# Swapping side chains on a nanobody against a GGDEF domain

The target is a GGDEF domain-containing protein from Caldifermentibacillus hisashii.

Target sequence: MMLDIDYFKSINDQYGHQSGNEILIQMSDLLREIVGNRGTLTRYGGEEFIIILPDVKKEEAIQMGESIRQTIENFSFYMHDNLADERKTISTKITVSIGVASAPADTDNAISLIRYADRALYLGAKRVGRNKVAEKSFLAI

Starting nanobody, numbered sequentially along the chain: QVQLVESGGALVQPGGSLRLSCAASGFTLSDYLTRWYRQAPGKEREWVAGMTPSGRLKSYEDSVKGRFTISRDDARNTVYLQMNSLKPEDTAVYYCNVFEFRNYWGQGTQVTVSS

Co-folded model of the target and the binder:
């Protein structure tokens, strides 16, 4: 699975990069708890995460993605307004977009697996409204 | 075999309190994401509260925040929902949920809040 935090740039622009880092720490904690020993969580970029689920069918991975998306949507994230004169704690809601690809259903290659998940994320979730789990159906290569 | 059994639902007056229980068998609750959902008549099932496997991170739907508390007793393998300051809009069937690559549901327990 490839996961991206929706509108993360807006959080940084409104509250500062320190506030964005506070969100990333909490997101990492939450994702690590949900994934547990079922798979591997890796931060892929500034606001992107990779979750690898060995020996999991595509349908199960999609339901795991939906469970993650719902949990994050309903989680209250806390940050400080680091651009204000008075440093105060703010509670905020965050959503994520998730792209799912599976081997062997979508590909038999580990590098292509990441690429397919990223394209499912971009084409199937981020471009069609965000806050969604998407699968390979939108690949254009 | 995984089984979830909810209990503790009752009829209460507005402002009252209840504690719901969800006893689990066939797996250890502290290994999984645990959640409470509710379904009012004619409405979709909605998320109410959730707790991570460690019990360290908890989340609540906005309308119940500060009134409801999710907790767990690992020795009894049971998750709880403490409901305080109950309102008529809290009237619903309450469901326990555990996720292990698919959703596992209990049968539900009825909570009715009326004057």
């Amino acid at each position: 699975m490839m996961l991206d935090i929706d509108y993360f740039k807006s959080i940084n622009d409104q509250y500062g990069h320190q506030s964005g880092n506070e969100i990333l720490i909490q997101m990492s904690d939450l994702l690590r708890e949900i994934v547990g020993n079922r798979g591997t969580l890796t931060r892929y970029g500034g606001e992107e995460f990779i979750i690898i689920l060995p020996d999991v069918k595509k349908e199960e991975a999609i339901q795991m993605g939906e469970s993650i998306r719902q949990t994050i949507e309903n989680f209250s994230f806390y940050m400080h307004d680091n651009l204000a004169d008075e440093r105060k704690t703010i509670s905020t809601k965050i959503t994520v977009s998730i792209g799912v690809a599976s081997a062997p259903a979508d590909t038999d290659n580990a590098i292509s697996l990441i690429r397919y998940a990223d394209r499912a994320l971009y084409l199937g979730a981020k471009r069609v409204g965000r806050n969604k789990v998407a699968e390979k159906s939108f690949l254009a290569i | 075999q995984v089984q979830l059994v909810e209990s503790g639902g009752a009829l209460v007056q507005p402002g009252g309190s209840l504690r719901l229980s969800c006893a689990a068998s066939g797996f250890t609750l502290s290994d999984y994401l645990t959640r409470w959902y509710r379904q009012a008549p004619g409405k979709e099932r909605e998320w109410v509260a959730g707790m991570t496997p460690s019990g360290r991170l908890k989340s609540y739907e906005d309308s119940v925040k500060g009134r409801f508390t999710i907790s767990r007793d690992d020795a009894r393998n049971t998750v709880y929902l403490q409901m305080n300051s109950l309102k008529p809009e809290d009237t619903a069937v309450y469901y326990c949920n555990v996720f292990e690559f698919r959703n596992y549901w209990g049968q539900g327990t009825q909570v009715t809040v009326s004057s």

All structures and binding effects here come from computer prediction, not from experiments at the bench.

## 1. S59R

Variant S59R is predicted to be a poorer binder than the starting nanobody, our initial parent sequence. The swap puts a long, positive side chain in CDR2, but neither version docks convincingly, so contacts cannot explain the drop.

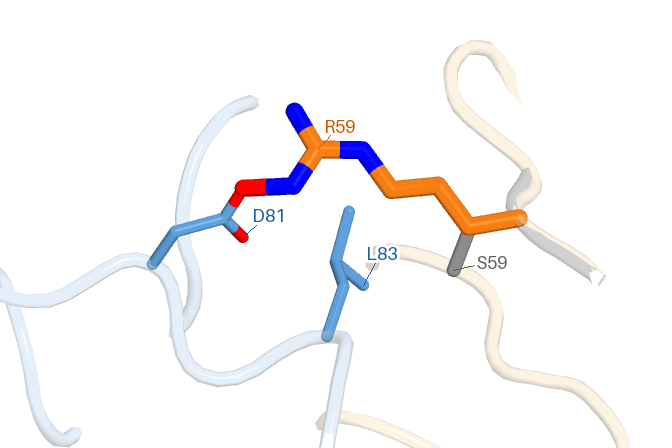
S59R near target D81 and L83, with the old binder laid onto the new pose (old side chain gray, new orange, target residues blue). In every panel, a dashed line is a polar contact in that particular model; the discussion ignores those that don't recur across predictions.

## 2. F101L

The binder with F101L should bind less avidly than the parent sequence. Leucine replaces an aromatic ring in CDR3. Both placements are uncertain, leaving the cause open.

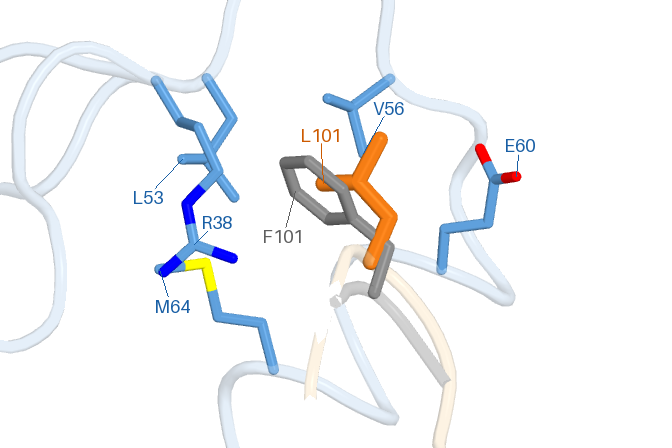
F101L beside target R38, V56, E60 and M64.

## 3. D31L, R35E, F101V and R102L

With D31L and R35E in CDR1, and F101V and R102L in CDR3, the predicted grip is looser. These swaps remove or reverse several charges and shrink a hydrophobic side chain, but there is still no reliable interface to interpret.

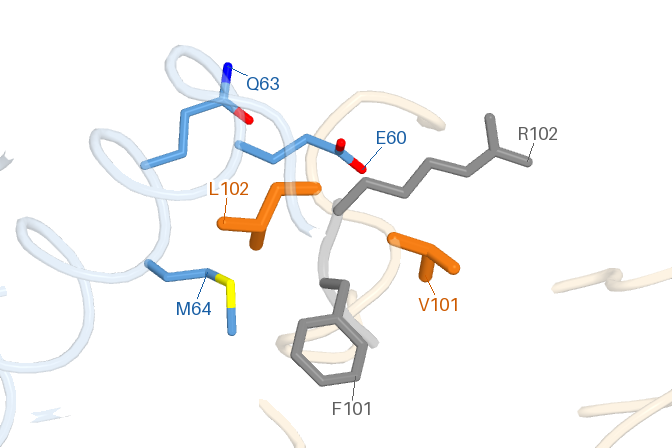
F101V and R102L near target E60, Q63 and M64, with the old binder laid onto the new pose.

## 4. L57F

Variant L57F is modelled as an improved binder. The nanobody now settles into a defined position, with F57 in CDR2 resting against target D29, L30, E33 and F75. A broad ring probably covers the greasy L30 and F75 surface better than leucine can. This becomes the parent sequence.

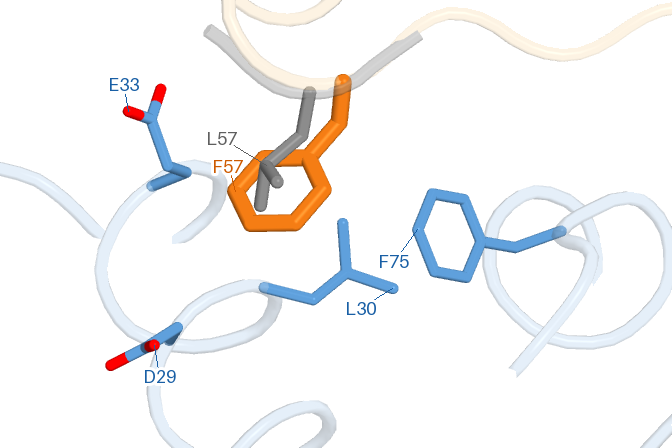
L57F with target D29, L30, E33 and F75.

## 5. Y32Q, S54M, F57Y and F101K

The binder with Y32Q, S54M, F57Y and F101K is expected to bind less avidly, and its placement becomes uncertain. In the parent sequence, S54 hydrogen-bonds to target E33 through both backbone and side chain, and methionine lacks its hydroxyl. The other swaps alter rings: Y32 grazing target R38, the newly placed F57, and F101 against target R38, V56, E60 and M64. Any could contribute.

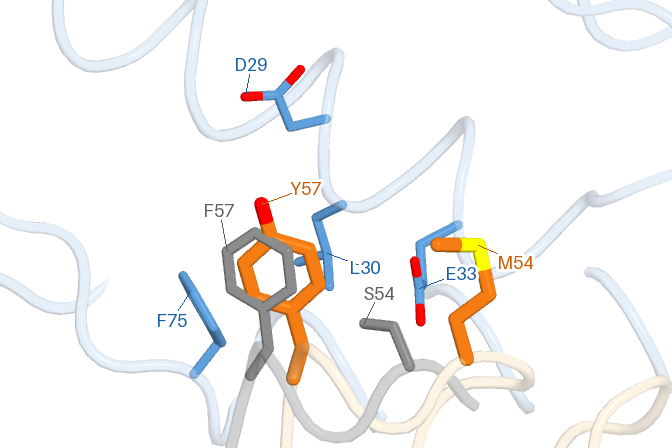
F57Y and S54M near target D29, L30, E33 and F75.

## 6. S59R

On the F57 background, the S59R variant's predicted grip is far looser. The binder's S59 sits against target F75, and with arginine the docking is no longer dependable. This arrangement may have no good way to seat the longer side chain.

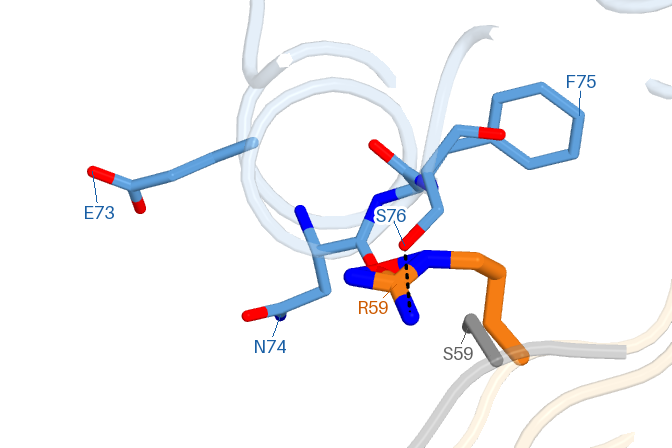
S59R beside target E73, N74, F75 and S76.

## 7. L33Y

Variant L33Y is predicted to be a badly compromised binder. L33, in CDR1, only brushes target S67 and T71, yet tyrosine unsettles the whole complex. Light contact need not mean there is room for a ring.

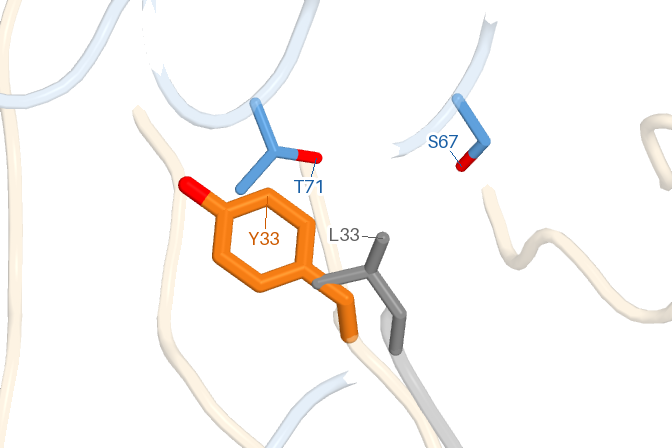
L33Y with target S67 and T71.

## 8. P53E

The binder with P53E should bind far less avidly, and it has no clear docking position. P53, in CDR2, lies at the edge of target E33. Glutamate may repel that acid, and losing proline may also loosen the loop.

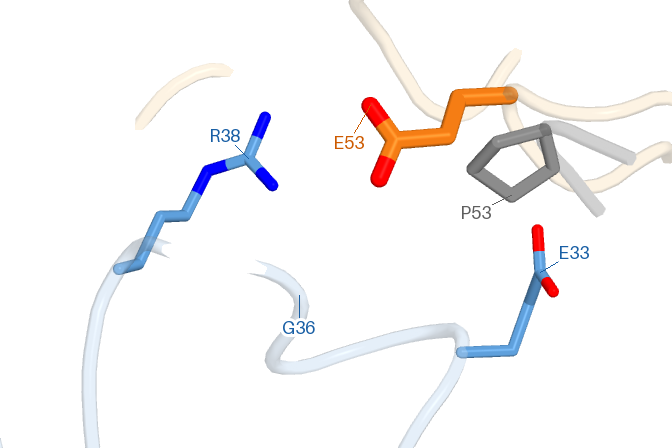
P53E near target E33, G36 and R38.

## 9. E100I

The E100I variant's computed grip is tighter. This CDR3 position trades a salt bridge with target R38 for a backbone hydrogen bond to the same residue. Exposed salt bridges often pay little, and isoleucine may favor a backbone shape that suits this contact.

Elsewhere, the binder's L33 settles against target T71, P53 against E33, and S59 bonds to the backbone of N74. The binder's R35 loses its hydrogen bond to target S67, and F101 leaves target M64. The gain may therefore reflect a wider reseating. E100I joins the parent sequence.

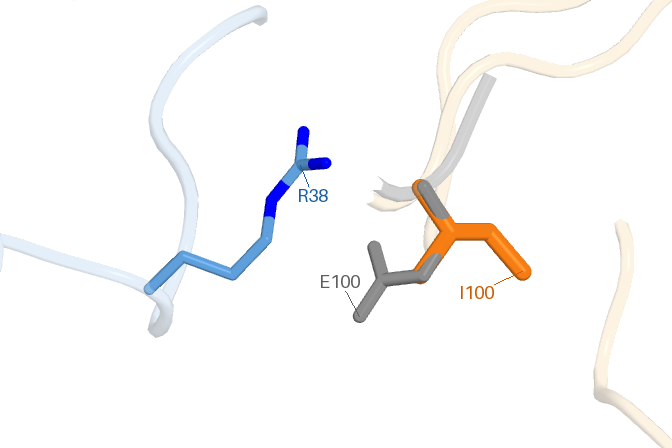
E100I beside target R38.

## 10. F101L

Variant F101L is now modelled as roughly equivalent to the parent sequence. Phenylalanine touches target R38, V56 and E60, while leucine keeps only E60. The ring's extra reach seems to add little on this background. F101 stays.

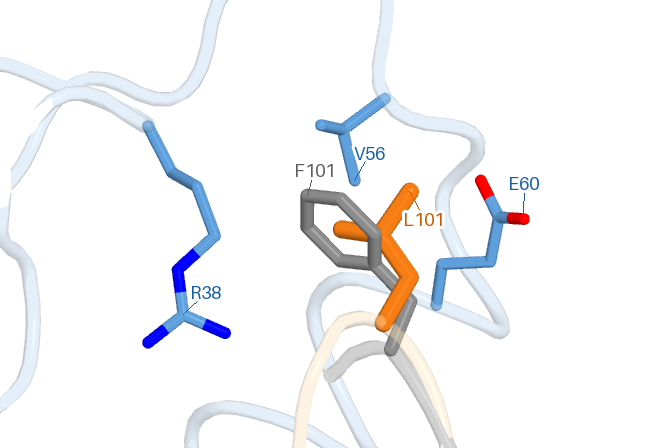
F101L with target R38, V56 and E60.

## 11. P53L, S54G, F99L and I100M

The binder with P53L, S54G, F99L and I100M should bind much less avidly, with no trustworthy placement. The first pair changes CDR2's hold on target E33, removing the proline ring and serine hydroxyl. The second changes CDR3, where F99 lies on target Q63, M64 and S67, and both F99 and I100 make backbone bonds to target R38. The blame cannot be divided.

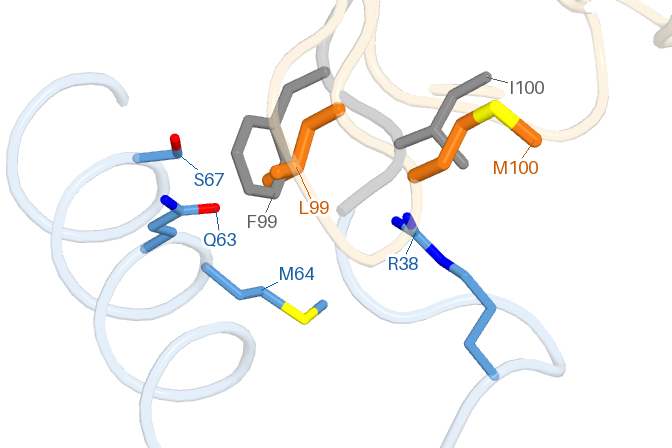
F99L and I100M near target R38, Q63, M64 and S67.

## 12. S59R

With I100 in place, the S59R variant's predicted grip is far looser and its docking uncertain. Here the binder's S59 touches target F75 and hydrogen-bonds to the backbone of target N74 and S76. Arginine may be unable to reproduce that close fit in these surroundings.

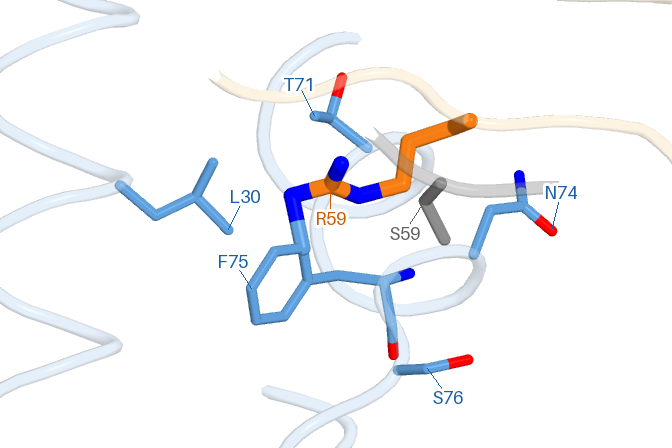
S59R among target L30, T71, N74, F75 and S76.

## 13. R35F, R56K, F57W and N103D

The variant combining R35F, R56K, F57W and N103D is predicted to be an improved binder. The binder's R35 only skimmed target S67 and T71, whereas F35 presses on target T71 and F75. W57 keeps target L30 and F75, exchanging D29 and E33 for Q26 and F77. K56 gives up arginine's salt bridge to target D29 and just reaches E33, while position 103 has no lasting contact either way.

The binder's framework W47 also meets target F75, L33 moves from target T71 to I34, and S59 loses its bond to target N74. More aromatic packing around target F75 is a plausible explanation, though no swap is isolated. All four enter the parent sequence.

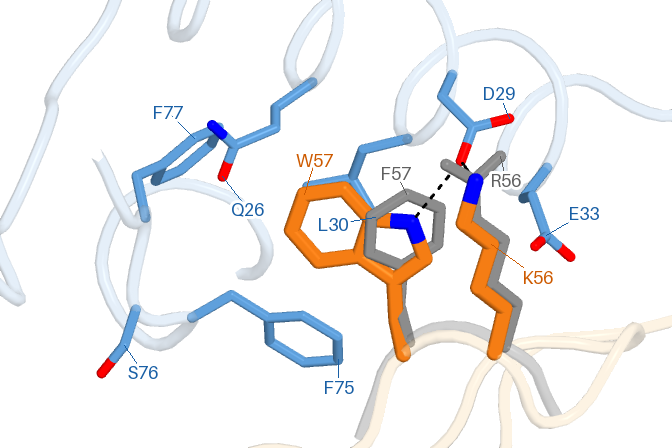
F57W and R56K with target Q26, D29, L30, E33, F75 and F77.

## 14. F35L

The binder with F35L should bind about as avidly as the parent sequence. L35 keeps target F75 but loses T71, while the binder's L33 leaves target I34 for T71 and F75. That neighbor may compensate, so a ring at 35 looks optional. F35 is retained.

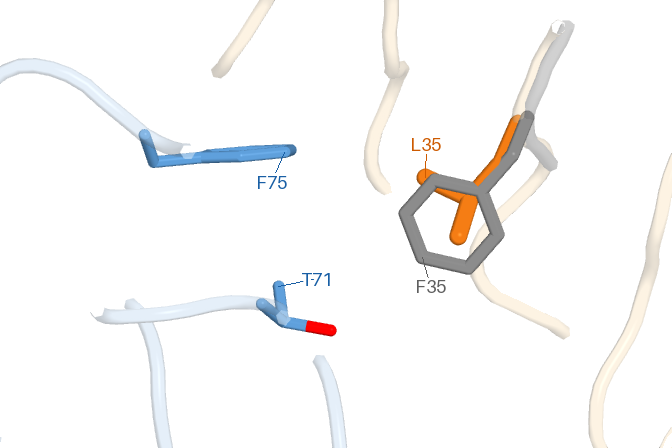
F35L beside target T71 and F75.

## 15. G50Y, S59Y, F101Q and R102S

With G50Y, S59Y, F101Q and R102S, the modelled grip is far looser and the placement unreliable. The binder's G50 and S59 both border target F75, so tyrosines may crowd it. In CDR3, the swaps remove F101's ring from target R38 and V56 and shorten R102, which grazes target Q63. Their separate effects are unknown.

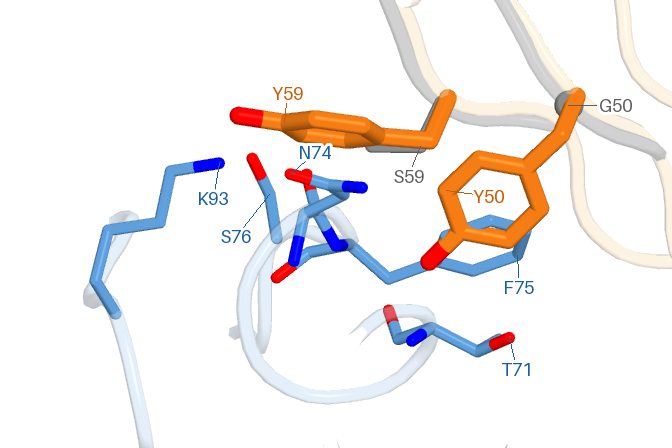
S59Y and G50Y near target T71, N74, F75 and S76, with the variant laid onto the earlier design's pose.

## 16. L33Y

Variant L33Y is again predicted to be a severely compromised binder, without a settled position. The binder's L33 now nestles against target I34. Since tyrosine fares badly on both backgrounds, it is probably too bulky or too polar here.

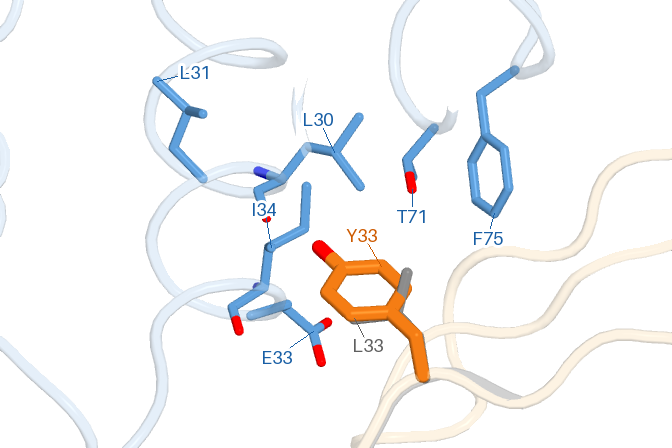
L33Y among target L30, E33, I34, T71 and F75, with the variant laid onto the earlier design's pose.

## 17. Y32H, F35R, W57L and I100Y

The binder with Y32H, F35R, W57L and I100Y should bind far less avidly, and its docking becomes doubtful. Positions 35 and 57 revert to their starting residues, taking both rings away from target F75. Y32 and I100 both contact target R38, so that site changes too. Losing W57 is a likely contributor given step 4, but is not tested alone.

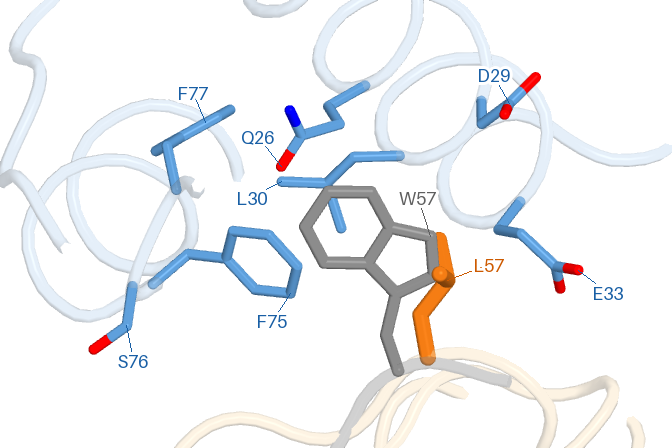
W57L near target Q26, L30, F75 and F77.

## 18. S59R

On the background from step 13, the S59R variant's predicted grip is tighter. Arginine keeps serine's contact with target F75 and its hydrogen bond to the target S76 backbone, and also lies along target S76 and Y78. The binder's L33 gains contact with target F75 as well.

Arginine's long chain and flat, charged tip suit aromatic surfaces. Since the same swap lost on earlier backgrounds, the step 13 changes probably position it to use this one. R59 is kept.

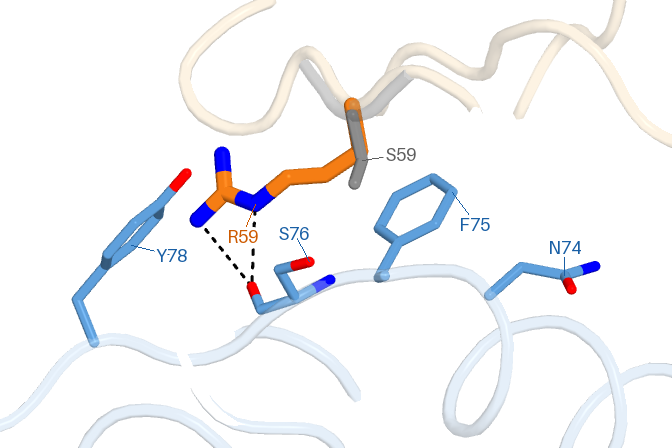
S59R with target N74, F75, S76 and Y78.

## What this target wants

The best design carries R35F, R56K, L57W, S59R, E100I and N103D. It docks convincingly and is predicted to bind far better than the start.

Final sequence: QVQLVESGGALVQPGGSLRLSCAASGFTLSDYLTFWYRQAPGKEREWVAGMTPSGKWKRYEDSVKGRFTISRDDARNTVYLQMNSLKPEDTAVYYCNVFIFRDYWGQGTQVTVSS

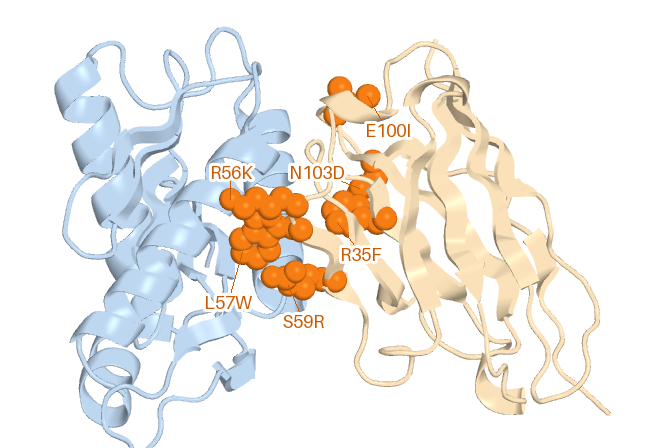
The final complex, with the target pale blue, the binder pale orange and side chains that differ from the start as orange spheres.

The predictions favor surrounding target F75 with hydrophobic side chains, here the binder's L33, F35, W47 and W57. Position 57 does best with a large aromatic, while 35 accepts phenylalanine or leucine. Arginine at 59 extends this patch to target Y78, but helps only after the step 13 swaps.

Beside that patch, the models favor polar partners for the target's acids. The binder's T52 and S54 hydrogen-bond to target E33, with P53 tucked alongside. In the final model, the binder's K56 forms a salt bridge and W57 a hydrogen bond with target D29.

At target R38, the preferred design uses backbone bonds from the binder's F99 and I100, flanked by Y32 and F101, while F99 covers target Q63, M64 and S67. Isoleucine beats glutamate at 100, and leucine can be tolerated at 101.

The predictions argue against tyrosine at binder position 33 and glutamate at 53. Less directly, they discourage crowding target F75 with tyrosines at 50 and 59, or giving up the serine at 54 that holds target E33.